# Antibody Fv designs against an HMA domain-containing protein

Target, an HMA domain-containing protein: MSRIYHVYALSDRLKAKRIEGEIAKVDGVKDIRISEDLNEMNIEVDTGKISAVMERVVNICSRISYGCEVKYKFI

Starting Fv, numbered sequentially along each chain: VH: EVQLQQSGAELVRPGASVKLSCKASGYTFTDSNIHWVKQTPVHGLEWIGAIDPEIGLTVYNQKFKGKATLTADISSTTAYMELRSLTSEDSAVYFCISLIFDEPNDYWGQGTTLTVSS VL: DIVMTQSPSSLAVSAGEKVTLSCKSSQSLVLKGNGINALAWYQQKPGLSPTLLIYWGSKRLSGVPDRFTGSGSGTDFTLTITSVQAEDLAVYYCKQDLDLATFGGGTKLEIK

Modelled complex:
Amino acid sequence: MSRIYHVYALSDRLKAKRIEGEIAKVDGVKDIRISEDLNEMNIEVDTGKISAVMERVVNICSRISYGCEVKYKFI
Amino acid sequence: EVQLQQSGAELVRPGASVKLSCKASGYTFTDSNIHWVKQTPVHGLEWIGAIDPEIGLTVYNQKFKGKATLTADISSTTAYMELRSLTSEDSAVYFCISLIFDEPNDYWGQGTTLTVSS
Amino acid sequence: DIVMTQSPSSLAVSAGEKVTLSCKSSQSLVLKGNGINALAWYQQKPGLSPTLLIYWGSKRLSGVPDRFTGSGSGTDFTLTITSVQAEDLAVYYCKQDLDLATFGGGTKLEIK
């Protein structure tokens, strides 16, 4: 299932690509894309794994980009 | 302590190429992106581009595409910038900068002076 | 391209005075979705490399003295130095990193 998250405090295009690459390696991730304006990410996750995956995603983002946060986008 | 040691001053002729180096120490080189900046009295500070040494991906300022080529060698923890087809407009001080992950700070090398003269 | 304009180009003040340096961008530097400004201030002392003072428009880097204050939002930014000291002799640059990176032309601060 796919989910969209707001990405905060990310303006570096290279860090965004590094983040995508690290998230793609997380068990249960089928697809990951950060938008070109760096403000959103779309992640496709195996059924039942979203909670564990998102814990890893938050850690990856903050480790690579100082202050970077990810929050669920309510539509 | 984090250090970026840049190669020494260069005096070169128009039309030549030069390869500037930036040796990083005191941190995990692959947990950073390396940026390059040109400084002249006329244009001030101009951003040239950046490289992620781990994945080899580069981004360039459009003005410097075709002029600058960024590379990195993980085993020597050294970043490089090659400048080709040199003209007097390439005379400047060039800085390398490490943006270490999980830090708000950036770390600048001491600068390399390039003089292009006939 | 985002153009960064700094003013004044230079000024001289006595130690202990307050100074205000201006930086204006041709486009809003607010990161969409979170209100953070992609704006930094750097100090370059004579003969040395630039060093970061302020990031996100107003956040002081650890170790930077309290007399340095970044303020402003969107397109208009200010670096304020209260009680200027002799070691503050430098050129001050602003930089945007919302889209690639662009520096302002700098402001040279001299101490009488």

Nothing was measured at the bench, and every structure and effect on binding below is a model's prediction.

## VH F101->L and D102->E

With F101->L and D102->E in VH CDR-H3, predicted affinity fell sharply from the starting design. Originally, VH F101 lay against target K15, R18 and I64, while VH D102 rested on target R63 and shared a backbone hydrogen bond with it. The variant could not be placed reliably on the target, so its contacts offered no explanation. The starting design remained the current lead.

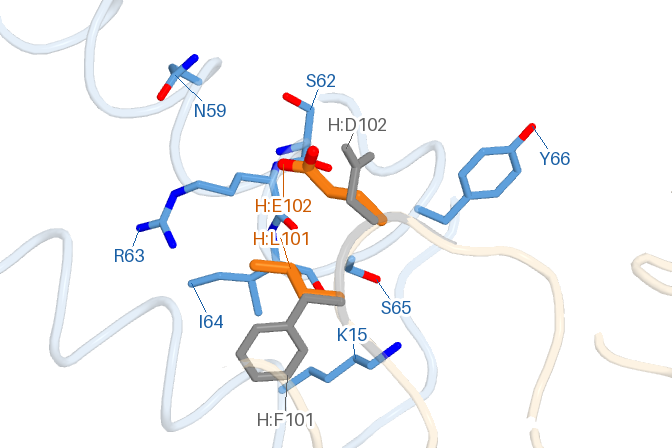
VH F101->L and D102->E are overlaid on the starting pose near target K15, R63 and I64, with old side chains gray, new ones orange and target residues blue. The close-ups each come from a single predicted structure, whose polar contacts are dashed; a bond that most other predictions lack is treated as absent in the text.

## VH L99->D and D102->Q

The design carrying VH L99->D and D102->Q was predicted to bind better. VH L99 had made no consistent target contact, whereas aspartate formed a salt bridge with target K15, despite sitting near the like-charged target D12. VH Q102 stayed against target R63 without the backbone hydrogen bond, and VH L57 lost target L14. The new charge pair was the likeliest benefit, though neither substitution was tested alone. Both were carried forward into the current lead.

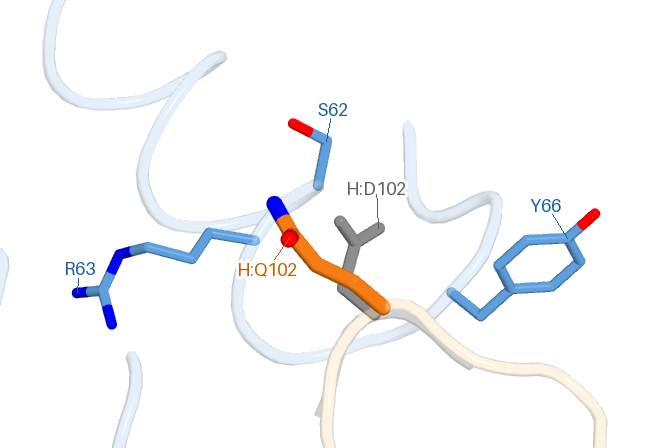
VH D102->Q is shown with target S62, R63 and Y66.

## VH I55->Y and L57->S

In CDR-H2, VH I55->Y and L57->S were together predicted to be harmless, but no improvement. VH I55 had touched target K17 and R18. Tyrosine reached along that helix over R18, G21 and E22, hydrogen bonding to E22 and K25. Serine only grazed target K17, where leucine had packed, and VL W56 lost target G67. Gains and losses may have cancelled, and the current lead was unchanged.

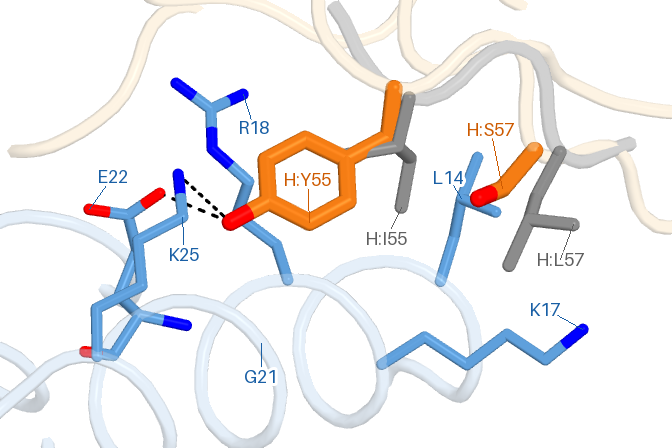
VH I55->Y and L57->S appear beside target K17, R18, G21, E22 and K25.

## VH N33->Q, V59->M, F101->L and P104->S

Combining VH N33->Q, V59->M, F101->L and P104->S was expected to hurt badly. VH Q33 and M59 kept their predecessors' contact with target L14 and added K15 and R13, respectively. In CDR-H3, however, L101 barely reached target R18 and I64, and S104 largely gave up proline's packing on target Y66. VL D99 also lost its salt bridge to target R13. These losses plausibly outweighed the contacts gained, and the design was dropped.

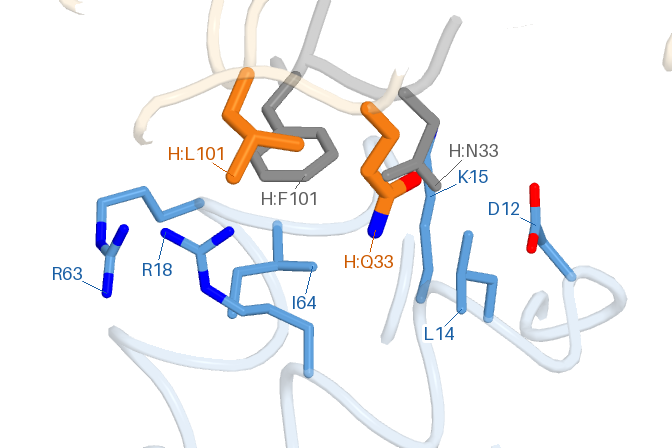
VH F101->L and N33->Q are drawn with target L14, K15, R18 and I64.

## VH I55->F and F101->H

Predicted affinity fell steeply with VH I55->F and F101->H. VH F55 covered target R18 and G21 in place of K17 and R18. VH H101 kept target I64 and gained a backbone hydrogen bond with target Y66, but no longer packed on K15 or R18. Its smaller, more polar ring may have been a poor match for the hydrocarbon stems of those side chains. Neither substitution was kept.

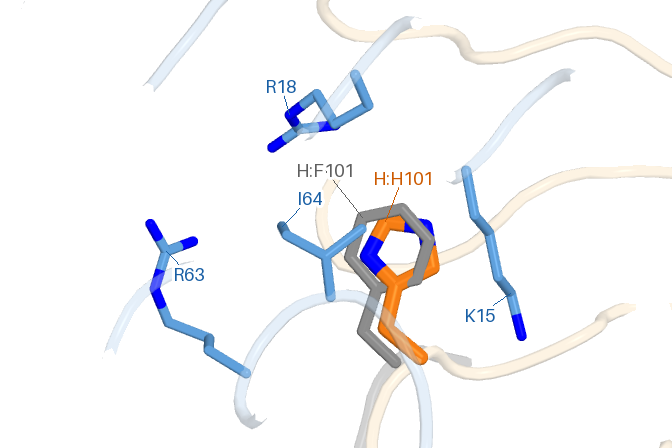
VH F101->H is shown among target K15, R18, R63 and I64.

## VH I55->Y, L57->S and F101->Y, with VL L98->Y

VH I55->Y, L57->S and F101->Y, joined by VL L98->Y, were predicted to be helpful. VH Y101 preserved phenylalanine's packing on target K15, R18 and I64 and added a hydrogen bond to R18. VH Y55 again lay over target R18 and G21 and bonded to E22, while VH S57 made only glancing contact. VL position 98 skimmed target S11 before and after. Since the CDR-H2 pair had been neutral alone, VH Y101 was a plausible but unproven source of the gain. This design became the current lead.

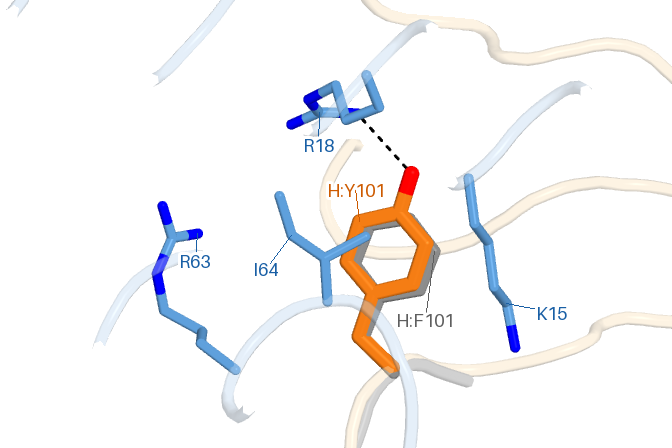
VH F101->Y is drawn alongside target K15, R18, R63 and I64.

## VL N34->M and D97->L

VL N34->M and D97->L left predicted affinity about level. In CDR-L1, asparagine had only brushed target Y8 and A9, and methionine found no steady partner. In CDR-L3, leucine retained aspartate's hydrogen bond to target S11, which ran through the backbone and so apparently needed no particular side chain. The current lead stood.

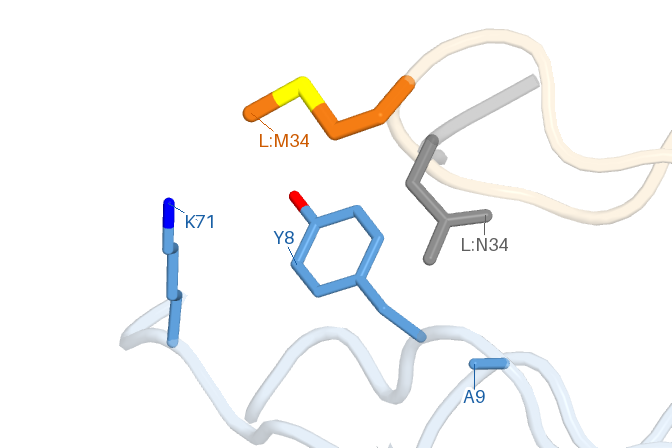
VL N34->M appears with target Y8, A9 and K71.

## VH Y101->I and VL Y98->N

The pairing of VH Y101->I with VL Y98->N was predicted to bind worse. Isoleucine touched target R18 and R63 but gave up tyrosine's packing on K15 and I64 and its hydrogen bond to R18. VL N98 was as peripheral as the tyrosine it replaced, although VL L31 lost target S11. Removing the broad ring from CDR-H3 seemed the likelier cost, and the design was set aside.

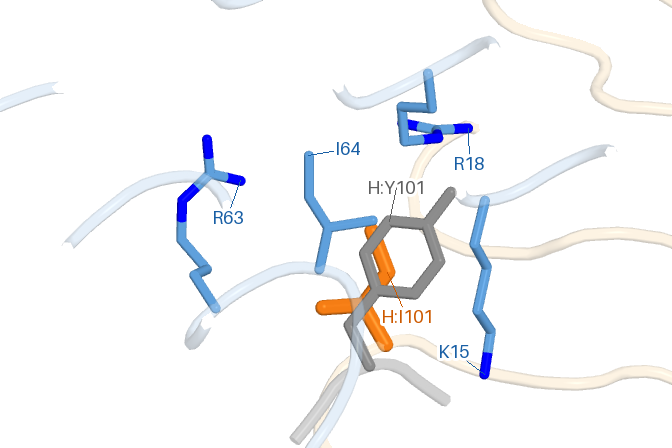
VH Y101->I is shown near target K15, R18, R63 and I64.

## VH Y55->Q and Y101->L

Together, VH Y55->Q and Y101->L were predicted to be very harmful. Glutamine barely met the target helix, losing tyrosine's packing on R18 and G21 and its bonding to E22. Leucine still touched target K15, R18 and I64 but could not hydrogen bond to R18, which found new partners in VH S32 and N33. Touching the same residues was perhaps no replacement for a flat aromatic face, but the cost could not be divided between the two sites. Both tyrosines stayed.

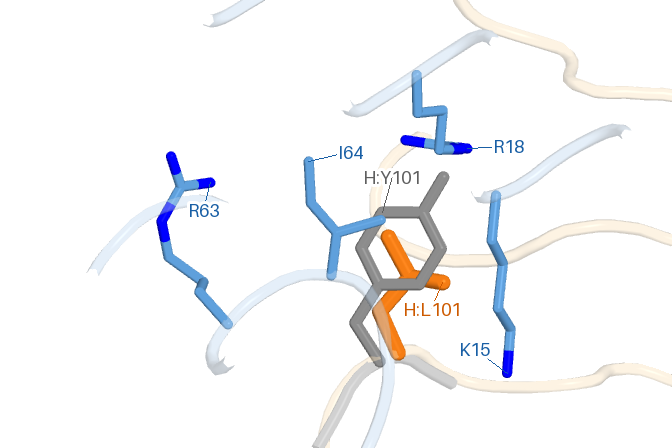
VH Y101->L is drawn with target K15, R18, R63 and I64.

## VH N33->M and Q102->P, with VL G33->M and D97->H

Little change in binding was predicted for VH N33->M and Q102->P with VL G33->M and D97->H. VH M33 extended from target L14 to K15 and R18, and VH P102 stayed on target R63. VL M33 packed against target Y8, which glycine had scarcely reached, and VL H97 added hydrogen bonding to target S11. Meanwhile, VH Y101 traded its packing on target K15 and R18 for R63, possibly offsetting those gains. None of the substitutions was adopted.

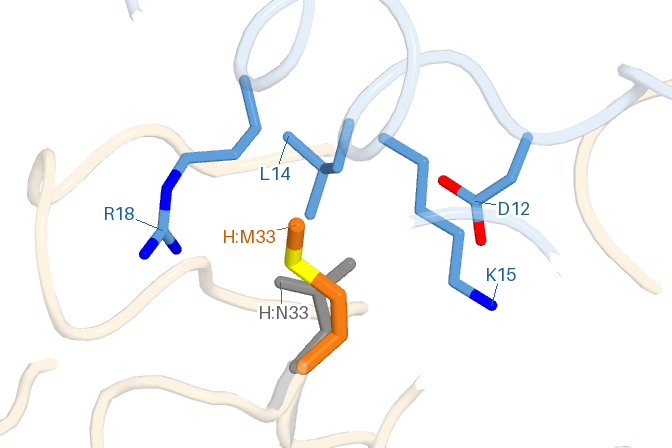
VH N33->M appears beside target D12, L14, K15 and R18.

## VH Y55->K and VL Y55->L

With VH Y55->K and VL Y55->L, the Fv was predicted to bind far worse. VH K55 still lay on target R18, but lost G21 and the bonds to E22 and brought a positive charge close to target K25. In the VL framework, leucine kept tyrosine's contact with target Y66, though without a ring. Charge repulsion and lost aromatic surface may both have contributed. The current lead was retained.

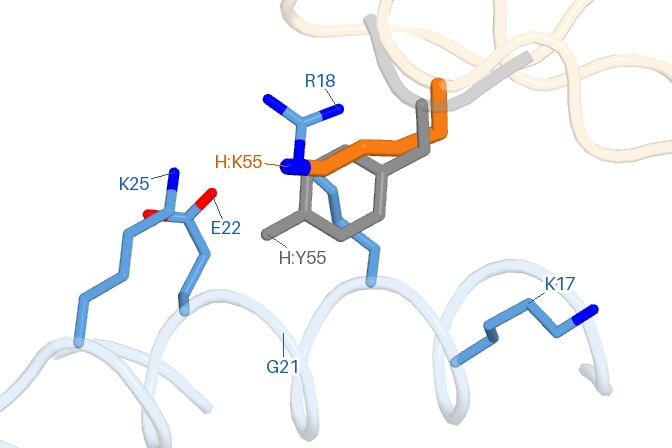
VH Y55->K is shown with target R18, G21, E22 and K25.

## VH N33->L, D99->E and P104->A, with VL N34->F

Predicted affinity fell when VH N33->L, D99->E and P104->A were combined with VL N34->F. VH L33 added target K15 to its L14 contact, VH E99 preserved the K15 salt bridge, and VH A104 still met target Y66. VL F34 lost only faint contact with target Y8 and A9. The contacts did not explain the decline, and the design was not pursued.

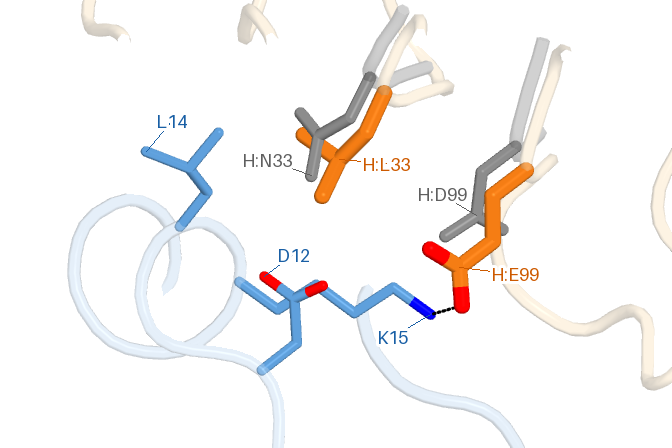
VH N33->L and D99->E are drawn near target D12, L14 and K15.

## VH Y101->W and Q102->G

VH Y101->W and Q102->G were expected to help. Tryptophan packed on target R18 and I64, giving up tyrosine's K15 contact and R18 hydrogen bond. Glycine exchanged packing on target R63 for a restored backbone hydrogen bond. Nearby, VH E54 gained a salt bridge to target R18 as VH T30 lost its bond there, and VL Y55 gained a hydrogen bond to target Y66. A larger ring next to a flexible glycine may have seated the loop better. The pair entered the current lead.

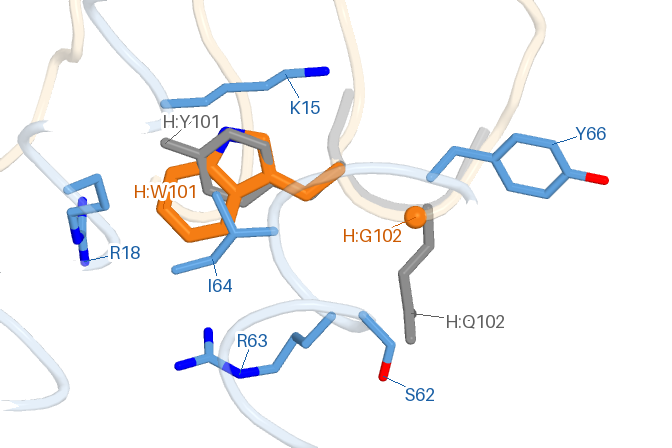
VH Y101->W and Q102->G appear among target K15, R18, R63, I64 and Y66.

## VH S57->P and VL L31->F

A large fall in predicted affinity followed VH S57->P and VL L31->F. Proline added target L14 to serine's K17 contact, but may have constrained the CDR-H2 backbone unfavorably. Leucine had fitted against target A9 and S11, whereas the bulkier phenylalanine kept only S11, and neighboring VL K32 lost target N39. Either substitution could have been responsible, and both were discarded.

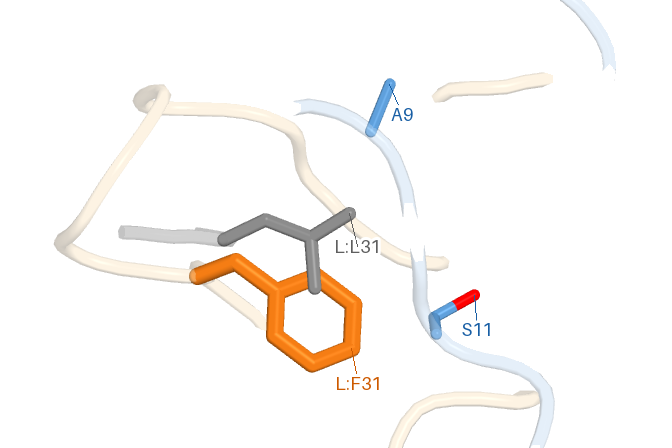
VL L31->F is shown beside target A9 and S11.

## VH I51->S and VL L100->F

VH I51->S with VL L100->F was predicted to be harmless, without any clear gain. VH position 51 hardly reached target L14 as either residue, and phenylalanine leaned on target R13 as leucine had. With the contacts essentially unchanged, so was the current lead.

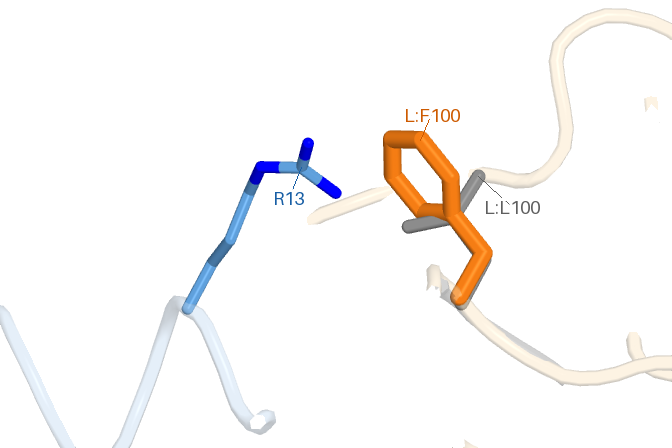
VL L100->F is drawn with target R13.

## VH N33->R and G102->N, with VL L31->A and G33->L

The design with VH N33->R and G102->N plus VL L31->A and G33->L was predicted to bind much worse. In the current lead, VH N33 touched target L14, VH G102 bonded to the R63 backbone, VL L31 covered A9 and S11, and VL G33 grazed Y8. No dependable binding geometry emerged for the variant. Arginine near target K15 and R18 could have been repelled, but that remained conjecture, and the design was dropped.

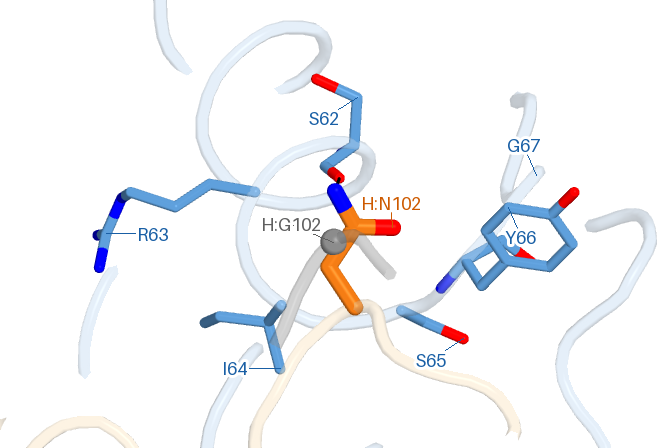
VH G102->N is shown with target S62, R63, I64 and Y66.

## The resulting design and what the target favors

The best design carried VH I55->Y, L57->S, L99->D, F101->W and D102->G, plus VL L98->Y. It was predicted to bind far better than the starting Fv, with a confidently modelled interface.

Final sequence: VH: EVQLQQSGAELVRPGASVKLSCKASGYTFTDSNIHWVKQTPVHGLEWIGAIDPEYGSTVYNQKFKGKATLTADISSTTAYMELRSLTSEDSAVYFCISDIWGEPNDYWGQGTTLTVSS VL: DIVMTQSPSSLAVSAGEKVTLSCKSSQSLVLKGNGINALAWYQQKPGLSPTLLIYWGSKRLSGVPDRFTGSGSGTDFTLTITSVQAEDLAVYYCKQDYDLATFGGGTKLEIK

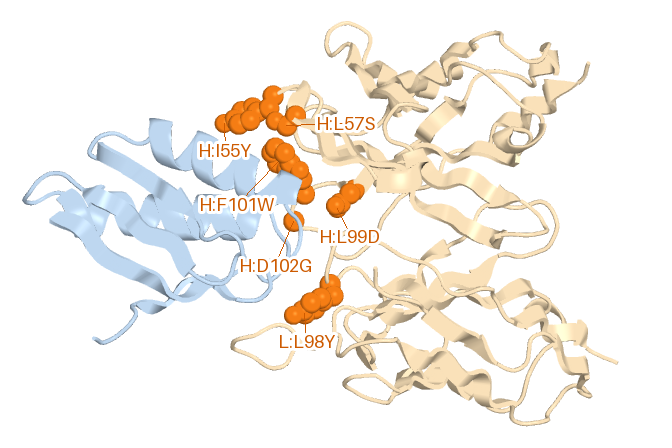
The whole final complex shows the target in pale blue, the binder in pale orange and side chains that differ from the start as orange spheres.

The predictions favored a large, mostly hydrophobic aromatic at VH 101 against target R18 and I64. Phenylalanine, tyrosine and tryptophan all served in leads, while every design with leucine, isoleucine or histidine there fared worse, always alongside other substitutions. Beside it, glycine at VH 102 accompanied a backbone bond to target R63, though glutamine and proline were also tolerated.

Acidic side chains suited the target's basic helix, with VH D52 and E54 facing R18, VH D99 facing K15, and VL D99 facing R13. Tyrosine at VH 55 fitted over target G21 and bonded to E22, without showing an advantage of its own over isoleucine. VH P104, VL Y55 and VL W56 supplied rings around target Y66, and VL L31 covered A9 and S11.

VH 51 and VL 97 and 100 tolerated change without predicted gain. On evidence from combined substitutions, the predictions argued against new positive charge at VH 33 or 55, proline at VH 57, replacing VL L31, and stripping the rings that met target R18, I64 and Y66.